Researcher: This site mixes aromatic rings with many positively charged side chains, so a binder has to cover greasy surface while accommodating the polar groups around it. The target is a Pseudomonadota protein annotated as "twin-arginine translocation pathway signal", possibly one domain of it.

Target sequence: MKELSRRRFLAVSAATAAAVSAGPAMAKVGKSRNLKMRNLHTGERLNTAYWANGDYDGSGLKQFNRLLRDHRANEVTRMDPKLFDIVYKIKQKLNYNGEIEIISGYRSPKTNAKLRAAGRGVARRSYHTRGMALDIRMPGVALSKVRKAALDLKAGGVGFYPKSNFVHVDTGPVRRW

Starting 63-residue minibinder: MKLDFEFDFDDYETAQGIAEEMPDLDEAIKYLKEQIKKSGKNSKRYKKLLKFFKEIRKFYENE

The two are predicted to dock like this:
Amino acid sequence: MKELSRRRFLAVSAATAAAVSAGPAMAKVGKSRNLKMRNLHTGERLNTAYWANGDYDGSGLKQFNRLLRDHRANEVTRMDPKLFDIVYKIKQKLNYNGEIEIISGYRSPKTNAKLRAAGRGVARRSYHTRGMALDIRMPGVALSKVRKAALDLKAGGVGFYPKSNFVHVDTGPVRRW
Amino acid sequence: MKLDFEFDFDDYETAQGIAEEMPDLDEAIKYLKEQIKKSGKNSKRYKKLLKFFKEIRKFYENE
Repeated sequence: MKELSRRRFLAVSAATAAAVSAGPAMAKVGKSRNLKMRNLHTGERLNTAYWANGDYDGSGLKQFNRLLRDHRANEVTRMDPKLFDIVYKIKQKLNYNGEIEIISGYRSPKTNAKLRAAGRGVARRSYHTRGMALDIRMPGVALSKVRKAALDLKAGGVGFYPKSNFVHVDTGPVRRW
Repeated sequence: MKLDFEFDFDDYETAQGIAEEMPDLDEAIKYLKEQIKKSGKNSKRYKKLLKFFKEIRKFYENE
């Protein structure tokens, strides 16, 4: 399997069109984009495609939405599918094929209200409460490399939490902290 | 699972909320200084977050 640039490999690559191809040539370049994730709060694991046959895979997205649910409220939301593109592109840039550990995904309004009741006074609309953010790390990869790969995408916000050992990514405006 | 021993969950949620609402680190730091001034002795979390955002700003300035 030939490794292509992010754009050539992940988008619509026609590389090796002369290859065997059991079906339409798009099967090789439009192959599934798999993510292997572990929810660190529930211990649940998932290794499946979020993208296949040139589009987001509804069954895979549904499974990831459940994996990334607010575990305290046991509430599922539709995660922004672009989050999976961000994480996938990061793993590709880093040539990472291991399990991506999820520290936080969806945070329901109930869980967010608990935060506000504890005397915070700042965030009213976290991207986590909109299904637009993930807190991740990639075991065996220096966290600074995950951060740099995320920043290079310019696909949303990137937060760096080195002491807690995770990187925040979101699909909001491009910014860093 | 091992998280930052200096931050509890509420600290992280507040830090992320400030970062998401403010346009950059300088505005986040300015906001926190104002909240500390207004909060008096209820400013323990804001002081911790101010230190965090200052450390992150310094990290990026040296990069």

Modeller: Every structure and every change in binding discussed here is a prediction, with no measurement behind it. Each candidate mutates the binder and is compared with the best design so far, the reference.

Researcher: What does F59L do in helix 3?

Modeller: Predicted binding is stronger, and this becomes the reference. F59 lies against the target's R147 and F160, while leucine keeps only F160. Elsewhere, binder D10 gains contact with target A118. A ring seems unnecessary at position 59.

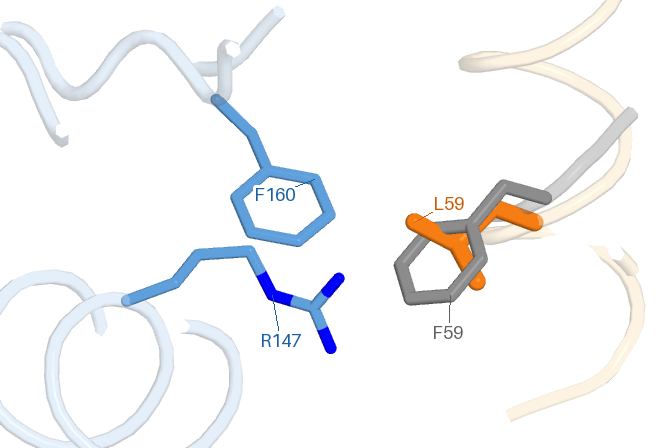
F59L is shown near R147 and F160, with the old side chain gray, the new one orange and target residues blue. Throughout, dashed lines are the polar contacts of just the one model drawn; some don't hold up in repeat predictions, and the text doesn't count them.

Researcher: What about F9L+E20N in helix 1?

Modeller: The pair is computed to be highly unfavorable and is dropped. In the reference, F9 touches target R107 and L115, while E20 meets target S126 and Y127 and hydrogen-bonds to the Y127 backbone. The candidate cannot be placed reliably, and neither mutation can be blamed separately.

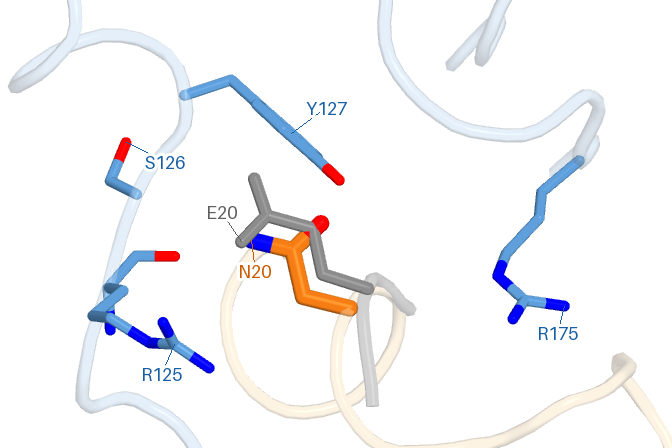
E20N is overlaid on the reference pose near target R125, S126, Y127 and R175.

Researcher: And F52I in helix 3?

Modeller: Predicted binding is far weaker, so F52 stays. Its ring rests against target Y161, and with isoleucine the binding arrangement becomes uncertain. A shorter, branched side chain may fail to fill that space.

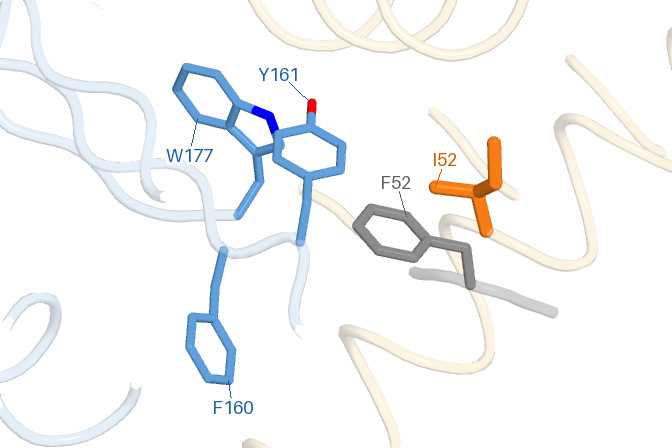
F52I appears with target F160, Y161 and W177.

Researcher: How does L59K fare in the same helix?

Modeller: It is computed to be very unfavorable, and leucine is kept. L59 covers target F160, whereas the lysine candidate has no dependable placement. Since phenylalanine and leucine both make that contact, the position probably needs a hydrophobic group.

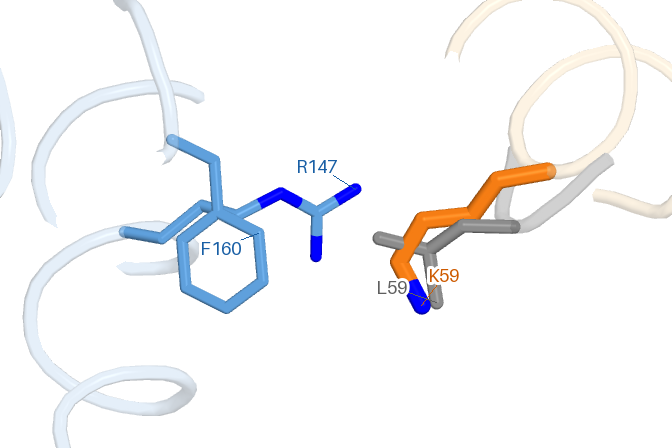
L59K is drawn beside target R147 and F160.

Researcher: What happens with Y12L+Y60K, in helices 1 and 3?

Modeller: Predicted binding is much weaker, and the reference stands. Y12 sits against target Y161 and F166, and Y60 spans target R147, L151, R176 and W177. Without both rings, no trustworthy complex emerges, though either mutation might be responsible.

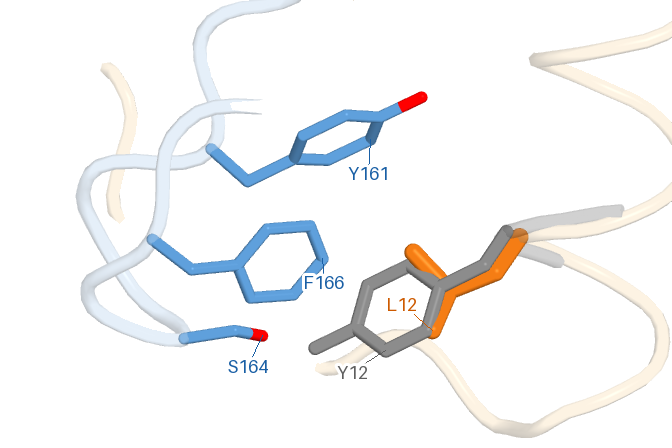
Y12L is superimposed on the reference pose beside target Y161, S164 and F166.

Researcher: What about E20K in helix 1?

Modeller: This charge reversal is computed to be highly unfavorable, so E20 remains. Lysine might seem suited to the nearby target D170, yet it leaves the binder's position unresolved. Glutamate's hydrogen bond to the target Y127 backbone may matter more than that repulsion, and a lysine side chain cannot accept one.

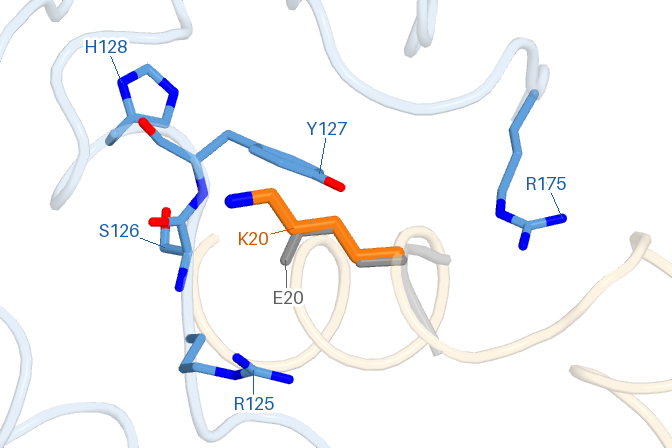
E20K is overlaid on the reference pose near target S126, Y127 and H128.

Researcher: And Q16K, a turn earlier?

Modeller: Predicted binding is far weaker, and the candidate is discarded. Q16 contacts target Y161 and H168, hydrogen-bonding to the histidine. Lysine gives no reliable structure of the complex, perhaps because it is too long for this polar pocket or cannot match its hydrogen bonds.

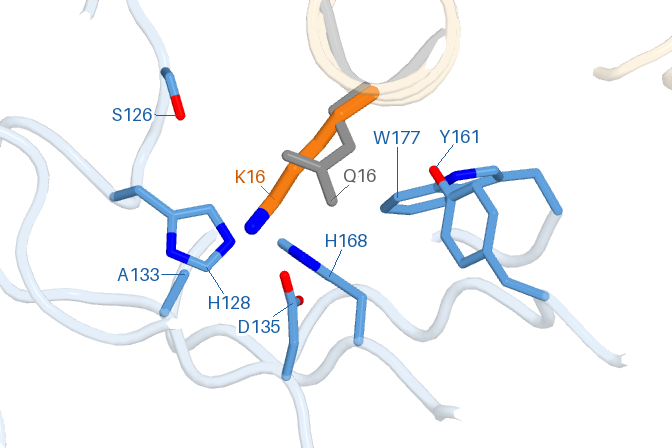
Q16K is laid onto the reference pose among target D135, Y161, H168 and W177.

Researcher: What does L3D do in the N-terminal loop?

Modeller: Predicted binding is about the same, so the reference keeps L3. Leucine touches target F160 and P162, while aspartate finds no lasting partner. Binder F52 gains contact with target W177, but binder D10 loses target A118, and binder M22 loses a backbone hydrogen bond to target R175. The leucine's contacts appear dispensable.

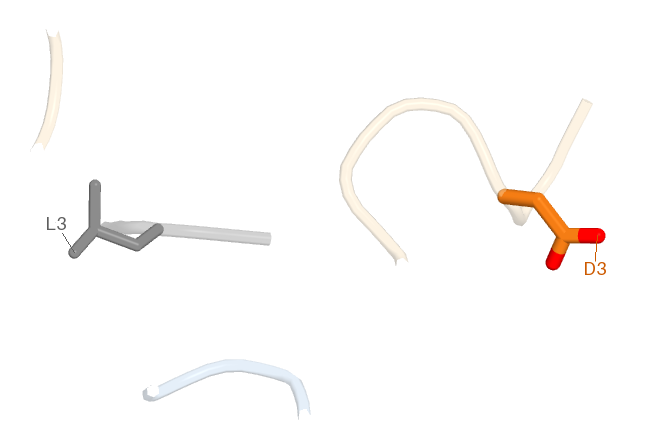
L3D is shown with the old binder laid onto the new pose.

Researcher: How does A19K fare in helix 1?

Modeller: It is computed to be very unfavorable and is not retained. A19 lies against target W177, and the lysine candidate lacks a convincing bound arrangement. Burying a charge there may be too costly.

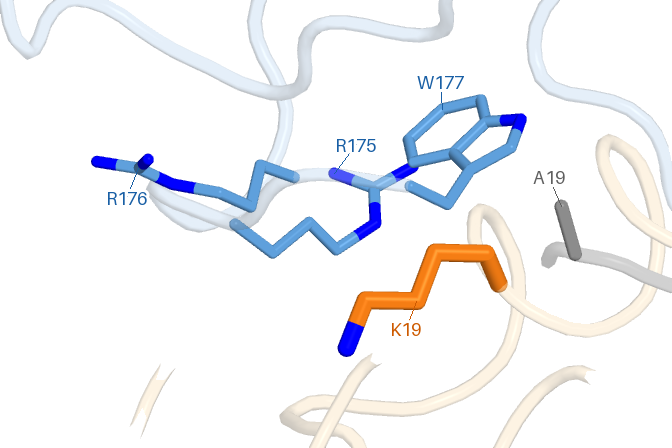
A19K appears beside target R175, R176 and W177.

Researcher: And F53V in helix 3?

Modeller: Predicted binding is much weaker, so F53 stays. It also leans on target W177, and with valine the docking becomes uncertain. Valine probably lacks the reach, and it suits helices less well.

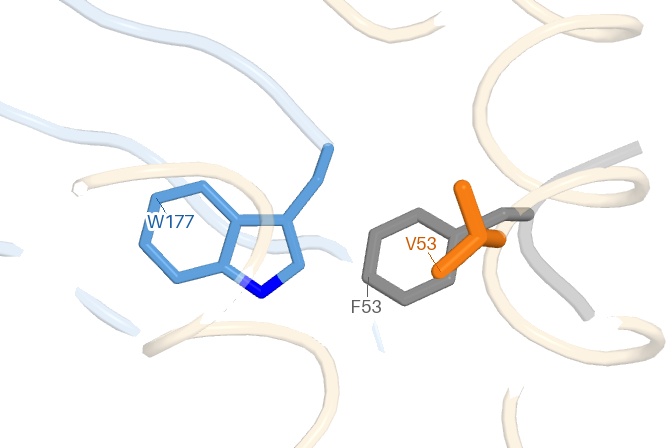
F53V is superimposed on the reference pose near target W177.

Researcher: What about Q16D in helix 1?

Modeller: The mutation is computed to be favorable and joins the reference. Where glutamine hydrogen-bonds to target H168, aspartate bonds to Y161, H168 and W177. That apparently outweighs the like charge of target D135 nearby and binder D10's lost contact with target A118. Together with Q16K, this suggests the pocket prefers a short hydrogen-bond acceptor.

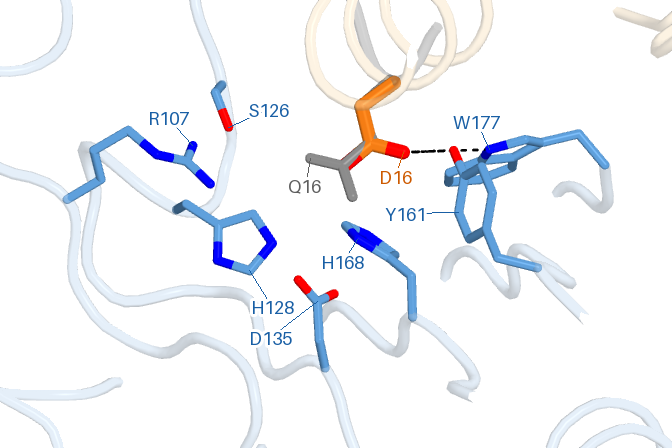
Q16D is drawn among target D135, Y161, H168 and W177.

Researcher: What happens with D10W+E13I in that helix?

Modeller: Predicted binding is stronger, and both are carried forward. D10 only grazes target L115, whereas tryptophan covers L115, A118 and G119. I13 gives up glutamate's salt bridge to target R107 but still touches it and adds L115. Greater nonpolar coverage plausibly repays the lost charge pair, though the credit cannot be divided.

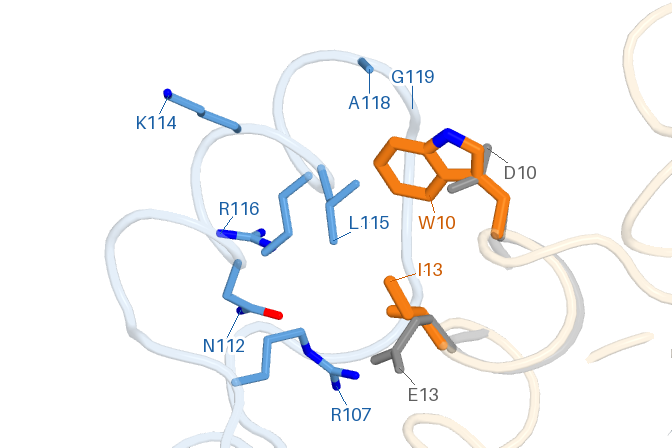
D10W+E13I is shown with target R107, L115, A118 and G119.

Researcher: And F5Y in the N-terminal loop?

Modeller: It is computed to be roughly neutral, leaving the reference unchanged. Either ring merely brushes target K163, so the hydroxyl seems to add little. Binder D16 loses its hydrogen bond to target H168 without evident cost.

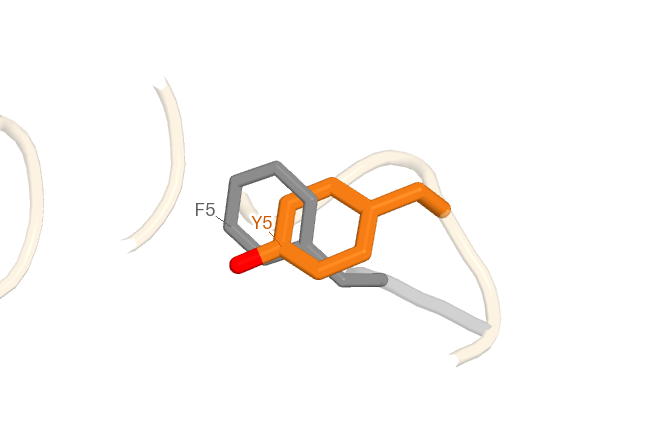
F5Y is seen in close-up on the binder.

Researcher: What does A15P do in helix 1?

Modeller: Predicted binding is far weaker, and alanine stays. A15 nestles against target Y161, while the proline candidate cannot be positioned with confidence. Proline lacks a backbone NH and may distort the helix carrying the binder's D16 and E20.

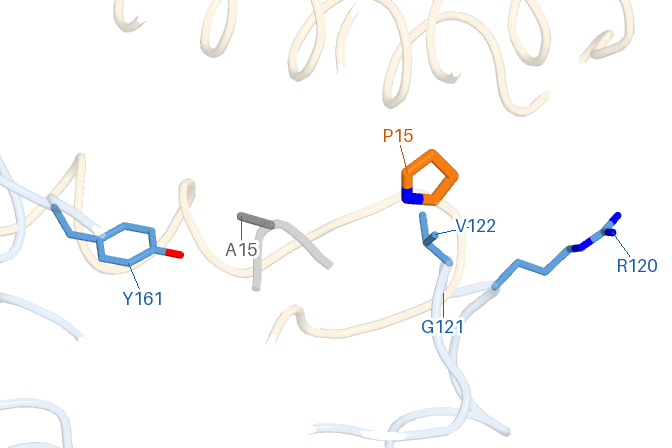
A15P is overlaid on the reference pose near target R120, G121, V122 and Y161.

Researcher: How about L25I in helix 2?

Modeller: Predicted binding is essentially unchanged, so L25 remains. Both isomers touch target W177. Binder Y12 trades target S164 for hydrogen bonds to H128 and D135, binder D16 gains a salt bridge to target R107, and binder A15 loses target Y161. New polar contacts evidently need not bring a net gain.

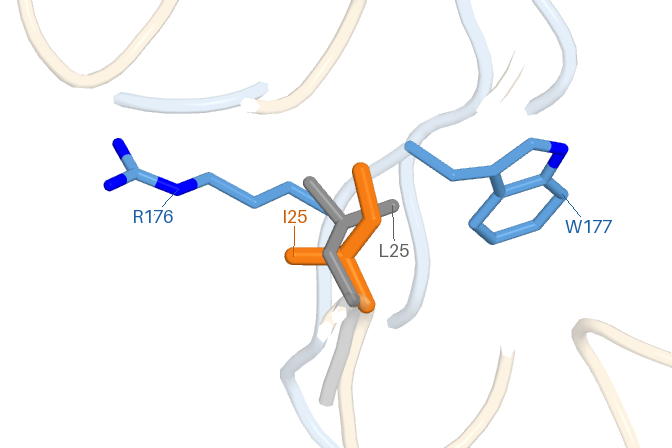
L25I appears next to target R176 and W177.

Researcher: And A19M in helix 1?

Modeller: It is computed to be favorable, giving a new reference. Methionine keeps alanine's contact with target W177 and adds a backbone hydrogen bond to target R175. Binder D16 switches a hydrogen bond from target Y161 to S126 and is no longer close to D135, while binder A15 loses Y161. Given A19K, there seems to be room for a long side chain if it is uncharged.

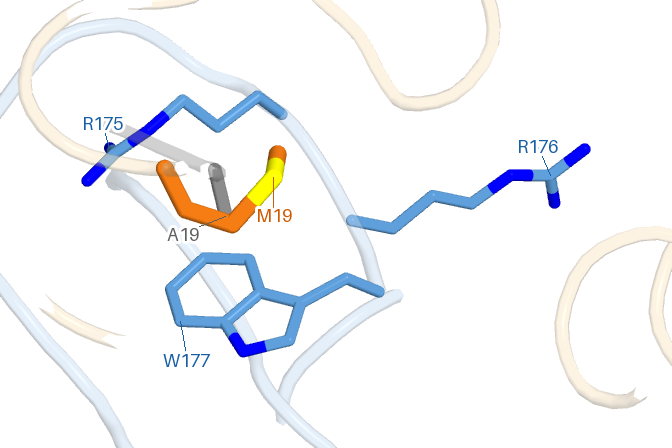
A19M is drawn with target R175, R176 and W177.

Researcher: What about Y12V in the same helix?

Modeller: Predicted binding is stronger, and valine is adopted. Like tyrosine, it contacts target Y161 and F166. Binder A15 and D16 regain target Y161, with D16 leaving S126 and approaching D135 again, and binder F9 loses target R72. The smaller residue may let the helix settle better. This casts suspicion on Y60K in the earlier pair, although valine is not leucine.

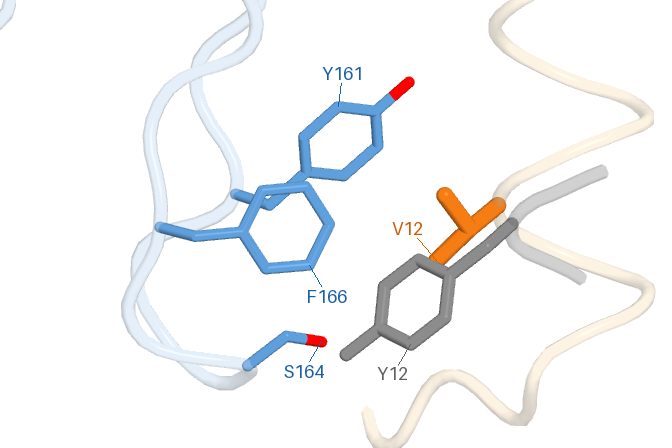
Y12V is shown beside target Y161, S164 and F166.

Researcher: Which design comes out best overall?

Modeller: The one carrying D10W+Y12V+E13I+Q16D+A19M+F59L, whose predicted binding is far stronger than the starting design's, with a confidently modelled interface.

Final sequence: MKLDFEFDFWDVITADGIMEEMPDLDEAIKYLKEQIKKSGKNSKRYKKLLKFFKEIRKLYENE

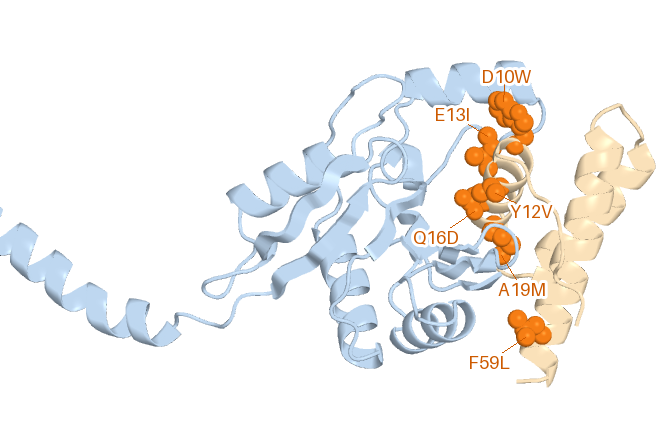
The final complex shows the target in pale blue and the binder in pale orange, with side chains that differ from the start as orange spheres.

Researcher: So what does this target want from a binder?

Modeller: The predictions favor hydrophobic cover for its aromatic residues. Target W177 is met by binder M19, L25, F53, I56 and Y60, target Y161 by binder V12, A15 and F52, and target F160 by binder I56 and L59. Rings appear important at binder positions 52 and 53, and possibly 60, while smaller aliphatic residues are favored at 12 and 59. Binder W10 and I13 are favored as a pair, along the target stretch from L115 to V122.

Within that nonpolar face, the predictions favor hydrogen-bond acceptors on the binder: aspartate at 16 for target Y161 and H168, and glutamate at 20 for the target Y127 backbone. They disfavor lysine at 16, 19, 20 or 59, short branched replacements at 52 or 53, and proline at 15 within the contacting helix.